# Mutating a minibinder against an Ignavibacteriota thioredoxin

The target was thioredoxin from Ignavibacteriota.

Target sequence: MKLTAIKDSEFEREVLNAGGLVIANLWAPWSRPSRIALSILEQIGDRHAADLKIVTVNVDKNEKTAKDFGVNKIPTLLFFEGGKLVDRAHGISSLKYLEARINLLISAPASPAMIPQFQSP

Starting binder: GLEVTYEEKNDTATLTVKYKDKNGKKVEVTLAYPKGEPAKDWLPVMRKVRKVLSDKGYDEDTIIAVQQAFSDAGILGKDAKFIKSINQ

Here is the predicted structure of the unmutated complex.
């Protein structure tokens, strides 16, 4: 599944005004770890298309989103439920850890900020 | 692939990137910048690299290749205010 690339100007419509669970992947083509994260998210998108929207923001060309959410390192995943930021993750853990975090958010959609955040080493 | 040369002389660091583009053309880009302490935030450094190269007319593939070389070389935290392309 190809993930939808969005610009800063589209963030409100595609993420904040979207229903359900949305992951915004802040990345850049020059960053090998963020390219790995992109590949992992494409696989997750394939398995969870009915329950999850994934968008990408190239922060090298779209400065506002990274600034608005205080993102200084990439990759960074921002997790939104009903337009509210409920979790974030820096770096990439194994696919099973990321998918487990997603499954928790799908099964408890009204519980912001109660799920421990993953930390990348 | 990319061929990368990194040199320091006095207060100046120089990064040279050589690669063949998708058409087989050889591309060589050299950036000069002050050596210094790592910046807290990598994104402004990479955006400055992009702007310097874009202002010189380099294409997207070249800009990304040079940015990747910067990232791969671990040249973290160089002062984003003073990055120059040494014309090739």
């Amino acid at each position: 599944m190809k993930l939808t690339a969005i610009k800063d100007s589209e963030f409100e419509r595609e993420v904040l005004n979207a229903g359900g669970l949305v992951i915004a992947n802040l990345w850049a083509p020059w960053s090998r770890p963020s390219r790995i994260a992109l590949s992992i998210l494409e696989q997750i998108g394939d398995r969870h298309a009915a329950d999850l929207k994934i968008v990408t923001v190239n922060v090298d060309k779209n400065e506002k989103t990274a600034k608005d959410f205080g993102v200084n390192k990439i990759p960074t995943l921002l997790f939104f439920e009903g337009g509210k930021l409920v979790d974030r993750a820096h770096g990439i853990s194994s696919l099973k850890y990321l998918e487990a975090r997603i499954n928790l958010l799908i099964s408890a959609p009204a519980s912001p900020a109660m799920i421990p955040q993953f930390q990348s080493p | 692939g990319l061929e990368v040369t990194y040199e320091e002389k006095n207060d100046t660091a120089t990064l040279t990137v050589k690669y063949k583009d998708k058409n087989g053309k050889k591309v060589e880009v050299t950036l000069a910048y002050p050596k210094g302490e790592p910046a807290k935030d990598w994104l402004p450094v990479m955006r400055k690299v992009r702007k310097v190269l874009s202002d010189k007319g380099y294409d997207e593939d070249t800009i990304i290749a040079v940015q990747q070389a910067f990232s791969d070389a671990g040249i973290l935290g160089k002062d984003a205010k003073f990055i120059k392309s040494i014309n090739q």

All structures and outcomes here were computed rather than measured, with each mutation's effect inferred from a prediction of the complex.

## Round 1: Positions 47, 50 and 72

The binder took three mutations: arginine 47 to histidine, arginine 50 to glutamine and aspartate 72 to serine. In helix 1, Arg47 had hydrogen-bonded to the backbone of target Val59, and Arg50 had formed a salt bridge with target Asp60. In helix 2, Asp72 had paired with target Arg32.

Placed in the starting design, the first baseline, these shifted predicted binding sharply for the worse. No reliable pose emerged. Removing several charged anchors at once may have been too much, but none could be blamed individually.

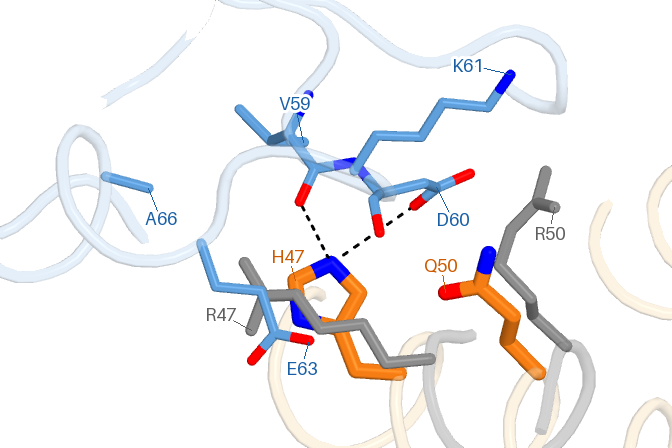
Arginine 47 to histidine and arginine 50 to glutamine near target Val59, Asp60, Lys61 and Glu63, with old side chains gray, new ones orange and target residues blue. The close-ups each come from a single predicted structure, whose polar contacts are dashed; the text counts only contacts that most of the models share.

## Round 2: Positions 67 and 68

In binder helix 2, glutamine 67 went to serine and glutamine 68 to arginine. Both had lain against target Trp30, with Gln67 hydrogen-bonding to target Asp60 and Gln68 to target Arg35.

The outcome was a steep decline in predicted binding, again without a trustworthy pose. Serine may have been too short to cover the tryptophan, and arginine would have brought positive charge toward Arg35.

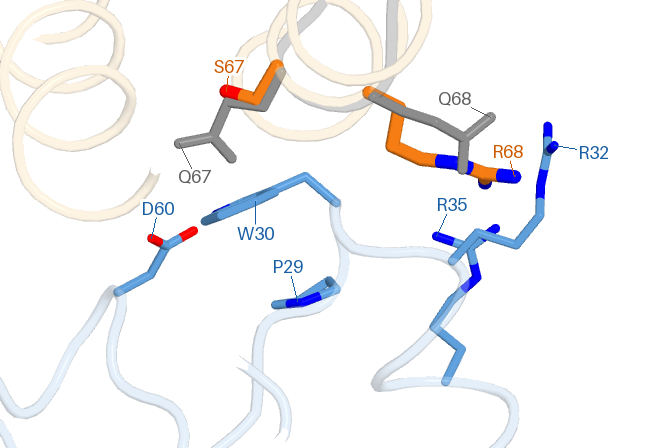
Glutamine 67 to serine and glutamine 68 to arginine, with target Trp30, Arg32, Arg35 and Asp60.

## Round 3: Position 42

The mutation was tryptophan 42 to glutamine, in binder helix 1, where the tryptophan had only grazed target Asn72.

Predicted binding rose, and this became the baseline. Gln42 rested against target Trp30 and Lys73, hydrogen-bonded to the backbone of target Ile74, and made a backbone-to-backbone bond with target Asn72, as did binder Leu43. The slimmer polar side chain probably let the helix settle against this loop, outweighing the loss of binder Arg47's bond to target Val59 and binder Glu60's salt bridge to target Lys61.

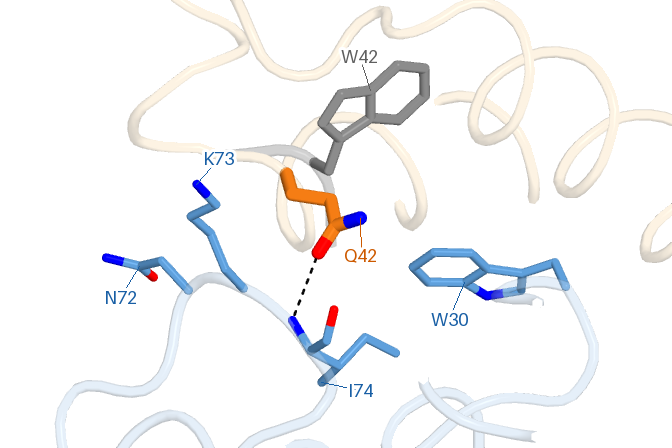
Tryptophan 42 to glutamine beside target Trp30, Asn72, Lys73 and Ile74.

## Round 4: Position 21

Aspartate 21 to asparagine altered a residue in binder strand 2 that had no lasting contact with the target.

It left predicted binding about where it was and was not kept. Asn21 also stayed clear of the target, so this charge appeared to matter little.

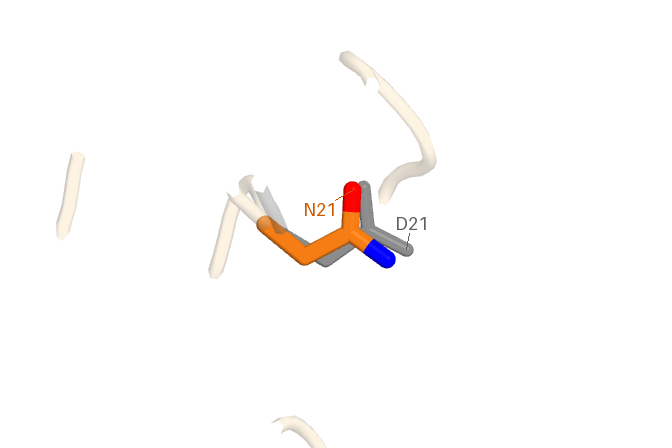
Aspartate 21 to asparagine, with no target residue near enough to draw.

## Round 5: Position 72

The binder's aspartate 72 to serine now came alone. The aspartate had lain against target Arg32 and formed a salt bridge with it.

The result was a decline in predicted binding. Ser72 made no persistent contact, and binder Gln68 lost its hold on target Arg32 and Arg35. Although binder Glu60 regained target Lys61, a short neutral side chain seemed a poor substitute for an acid facing this basic patch.

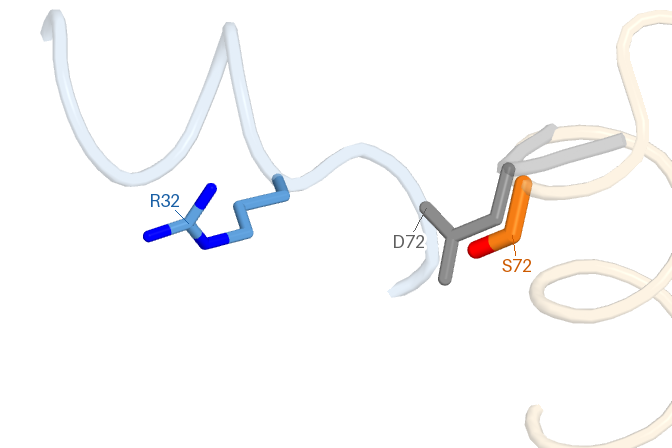
Aspartate 72 to serine opposite target Arg32.

## Round 6: Positions 39, 43 and 50

The binder received alanine 39 to isoleucine, leucine 43 to tyrosine and arginine 50 to histidine. Ala39, in a loop, had brushed target Lys73. Leu43 had nestled among target Trp30, Val59, Val71, Asn72 and Ile74, and Arg50 had paired with target Asp60.

Predicted binding fell far below the baseline. Tyr43 hydrogen-bonded to the backbone of target Val59 but left Trp30, and binder residues 42 and 43 lost their hydrogen bonds to the target's Asn72–Ile74 loop. Ile39 made no regular contact, and His50 touched Asp60 without a salt bridge. Tyrosine may have been too bulky for this largely hydrophobic site, though it was not tested alone.

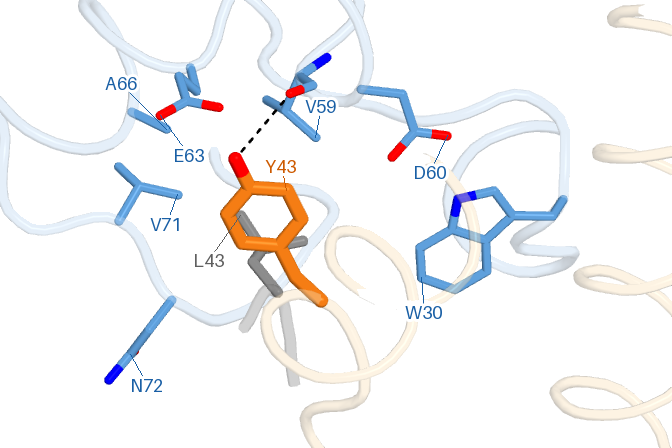
Leucine 43 to tyrosine among target Trp30, Val59, Ala66, Val71 and Asn72.

## Round 7: Positions 73, 77 and 79

Alanine 73 to lysine, in binder helix 2, came with glycine 77 to proline and aspartate 79 to glutamate in the following loop. None of the original residues had consistently touched the target.

Together they shifted predicted binding favorably, and all three joined the baseline. The new residues made no stable contacts either, and binder Gln68 stopped packing against target Arg32, so the contacts did not explain the gain. Proline might have stiffened the loop, but that was conjecture.

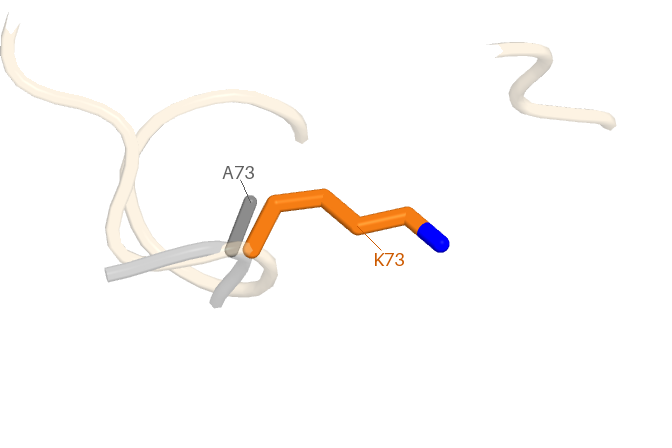
Alanine 73 to lysine, with no target residue within drawing range.

## Round 8: Position 29

In binder strand 3, valine 29 went to isoleucine. The valine had lain outside the interface.

The outcome was essentially no change in predicted binding, and the baseline stood. Ile29 likewise stayed off the target, and its extra carbon was apparently tolerated.

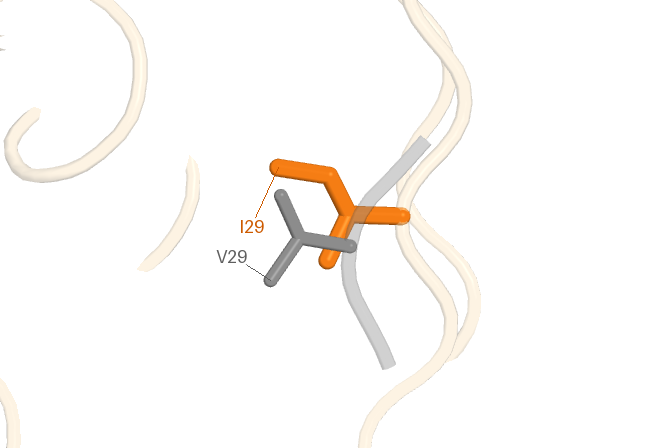
Valine 29 to isoleucine, with no target residue close by.

## Round 9: Positions 47 and 71

The binder mutations were arginine 47 to phenylalanine and serine 71 to phenylalanine. Arg47 had formed a salt bridge with target Glu63 while lying near the like-charged target Lys67. Ser71 had touched target Trp30.

Predicted binding was down against the baseline. Phe47 lay against target Val59 and Glu63, while Phe71 reached target Trp30, Ser31 and Pro33. The added nonpolar contact may not have repaid the lost salt bridge, or either ring may have fitted awkwardly.

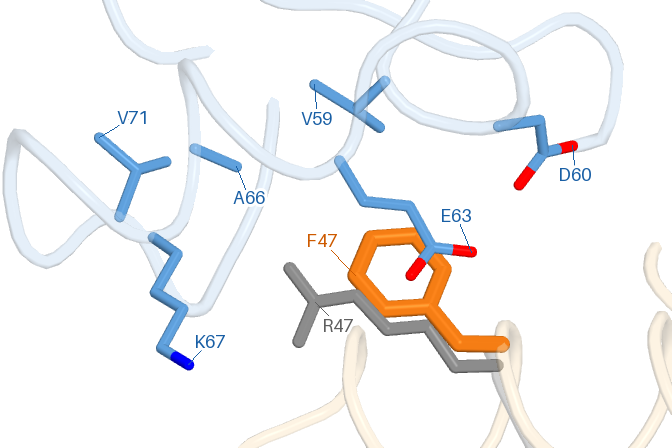
Arginine 47 to phenylalanine near target Val59, Glu63 and Lys67.

## Round 10: Positions 41, 43 and 68

This round combined aspartate 41 to tyrosine, leucine 43 to alanine and glutamine 68 to arginine in the binder. Asp41, in the loop before helix 1, had touched target Asn72. Leu43 had filled the site between target Trp30 and Ile74, and Gln68 had hydrogen-bonded to target Arg35.

The set moved predicted binding unfavorably. Tyr41 reached target Lys73 as well, but Ala43 only skimmed the surface and binder Gln42 lost its hydrogen bonds to the target loop. Arg68 stayed on Trp30 with its charge close to Arg35. That repulsion was a plausible contributor, consistent with round 2.

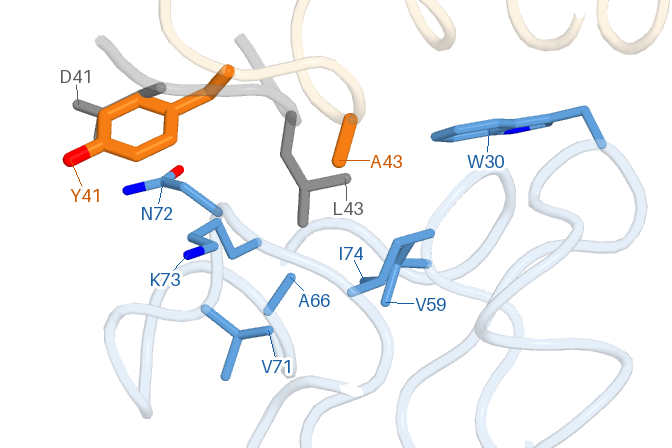
Aspartate 41 to tyrosine and leucine 43 to alanine, with target Trp30, Val59, Asn72, Lys73 and Ile74.

## Round 11: Position 67

A single change was made to the binder: glutamine 67 to phenylalanine. The glutamine had rested on target Trp30.

A large decline in predicted binding followed. Phe67 still touched Trp30, but binder Ile64 lost target Pro29 and binder Gln68 lost its bond to target Arg35. The rigid ring probably disturbed the seating of helix 2 where a flexible polar side chain had fitted.

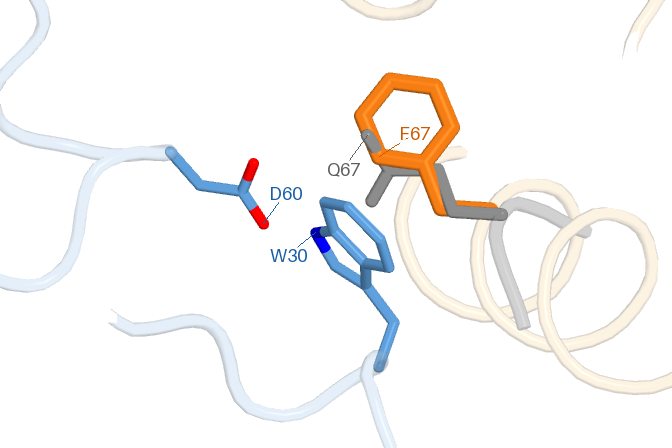
Glutamine 67 to phenylalanine beside target Trp30 and Asp60.

## Round 12: Positions 43 and 46

Leucine 43 to alanine returned, with methionine 46 to leucine. Both helix 1 residues of the binder had contacted target Trp30, and Leu43 had also reached across to target Val59 and Ile74.

Predicted binding was roughly flat, and neither mutation was kept. Ala43 and Leu46 both packed against Trp30. Binder Gln42 lost its loop hydrogen bonds, while binder Arg47 regained the backbone of target Val59, perhaps compensating. Leu43 was thus replaceable in this setting, which cautioned against blaming alanine alone for round 10.

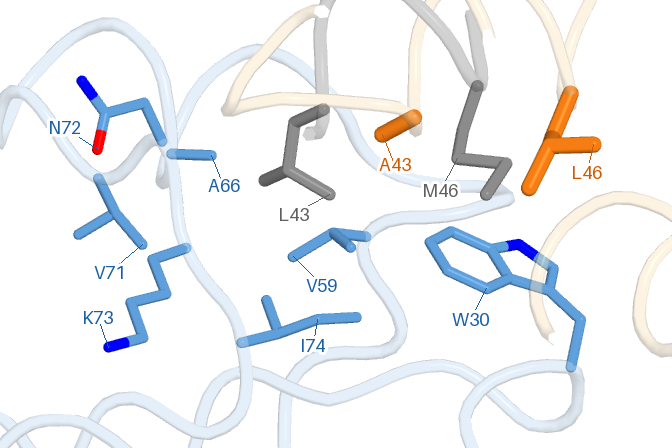
Leucine 43 to alanine and methionine 46 to leucine, with target Trp30, Val59, Asn72 and Ile74.

## Round 13: Positions 42 and 68

The binder took glutamine 42 to threonine and glutamine 68 to glutamate. Gln42 had hydrogen-bonded to target Asn72 and Ile74, and Gln68 to target Arg35.

The pair shifted predicted binding downward. Glu68 formed salt bridges with target Arg32 and Arg35, but Thr42 made only glancing contact with target Trp30 and Asn72, and binder Arg47 lost its salt bridge to target Glu63. Threonine's shorter reach may have masked a useful charge pairing.

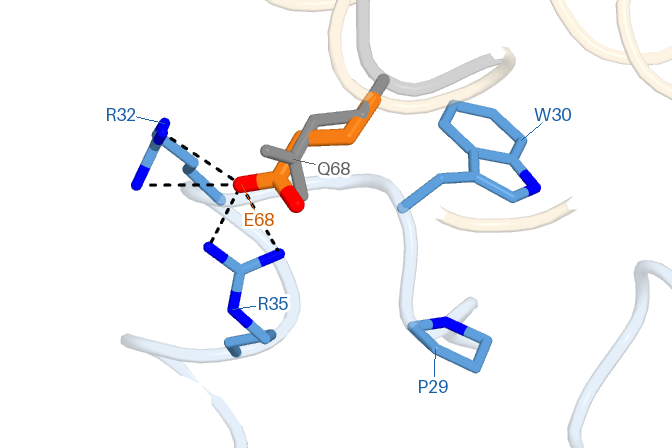
Glutamine 68 to glutamate near target Trp30, Arg32 and Arg35.

## Round 14: Positions 42 and 46

In binder helix 1, glutamine 42 went to proline and methionine 46 to serine. Both had lain against target Trp30, with Gln42 also holding the target's Asn72–Ile74 loop.

The outcome was a severe drop in predicted binding. The pose shifted, Pro42 scarcely reached target Asn72, and binder Asp41 and Leu43 lost, respectively, their packing and backbone bond there. Ser46 still touched Trp30 and hydrogen-bonded to target Asp60. Proline's inability to donate hydrogen bonds and serine's smaller nonpolar surface could both have contributed.

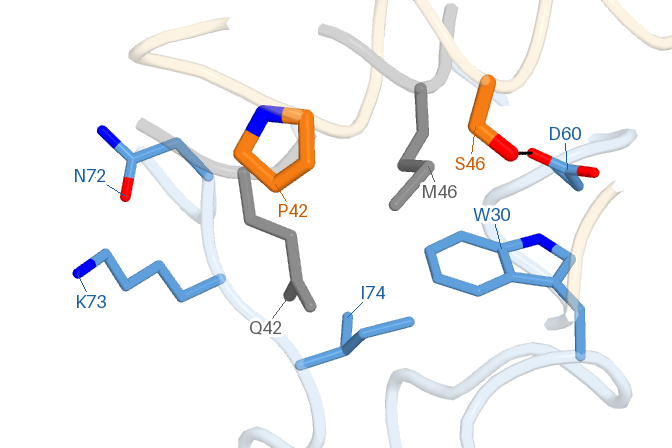
Glutamine 42 to proline and methionine 46 to serine, with target Trp30, Asp60, Asn72 and Ile74.

## Round 15: Positions 44, 50 and 67

The binder mutations were proline 44 to glutamine, arginine 50 to lysine and glutamine 67 to isoleucine. Pro44, in helix 1, had lightly touched target Asn72, Arg50 had paired with target Asp60, and Gln67 had rested on target Trp30.

Predicted binding was far down, and no dependable pose remained to inspect. Given rounds 2 and 11, losing Gln67 was the likeliest cause, though the other changes could not be excluded.

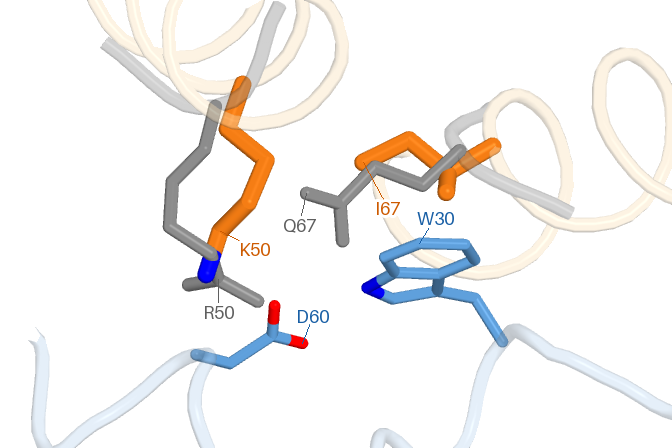
Glutamine 67 to isoleucine and arginine 50 to lysine near target Trp30 and Asp60.

## Round 16: Positions 50 and 82

Arginine 50 to asparagine accompanied phenylalanine 82 to valine. Binder Arg50 had formed its salt bridge with target Asp60, whereas Phe82, in strand 4, had stayed off the target.

These shifted predicted binding favorably, and both entered the baseline. Neither new residue kept contact with the target, but binder Glu60 paired with target Lys61 again and binder Gln68 returned to target Arg32. Removing a positive charge near Lys61 may have helped, although the two mutations were never separated. The Asp60 salt bridge was apparently dispensable, so the earlier declines involving position 50 may have arisen elsewhere.

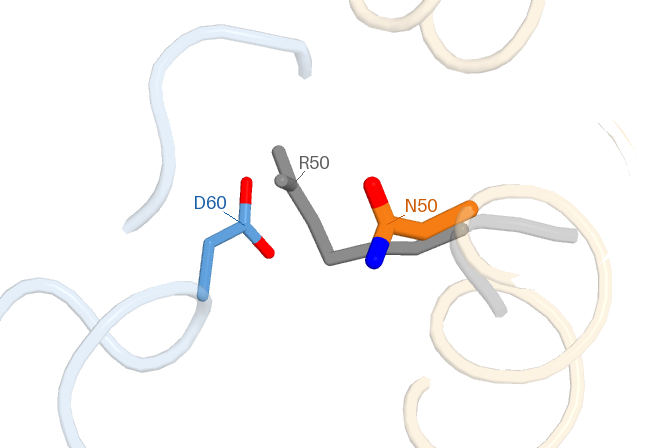
Arginine 50 to asparagine opposite target Asp60.

## The resulting design

The best design carried the mutations from rounds 3, 7 and 16: Gln42, Asn50, Lys73, Pro77, Glu79 and Val82. Its predicted binding was far better than the starting design's, with a confidently modelled interface.

Final binder: GLEVTYEEKNDTATLTVKYKDKNGKKVEVTLAYPKGEPAKDQLPVMRKVNKVLSDKGYDEDTIIAVQQAFSDKGILPKEAKVIKSINQ

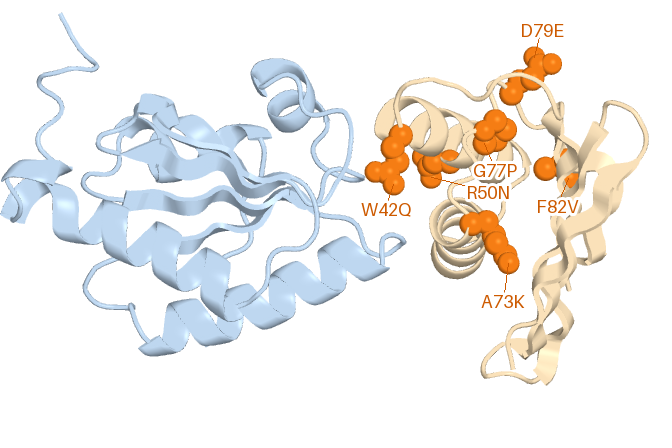
The whole final complex, with the target pale blue, the binder pale orange and side chains differing from the start as orange spheres.

## What this target wanted

The predictions favored two helices enclosing target Trp30 with binder Gln42, Leu43, Met46, Ile64, Gln67, Gln68 and Ser71. Glutamine suited position 42, where it reached the backbone of the target's Asn72–Ile74 loop, and position 67, where every design replacing it fared far worse. Aliphatic side chains suited 43 and 46, with some latitude in size.

Around that center, the predictions favored complementary charges: an acid at binder position 72 for target Arg32 and, less directly tested, binder Arg47 for target Glu63 and binder Glu60 for target Lys61. Position 50 could be small and neutral.

They disfavored phenylalanine at binder position 67 and serine at 72, each tested alone. On the weaker evidence of combined mutations, they also argued against threonine or proline at 42, aromatic rings at 43, 47 or 71, and a positive charge at 68 facing the target's arginines.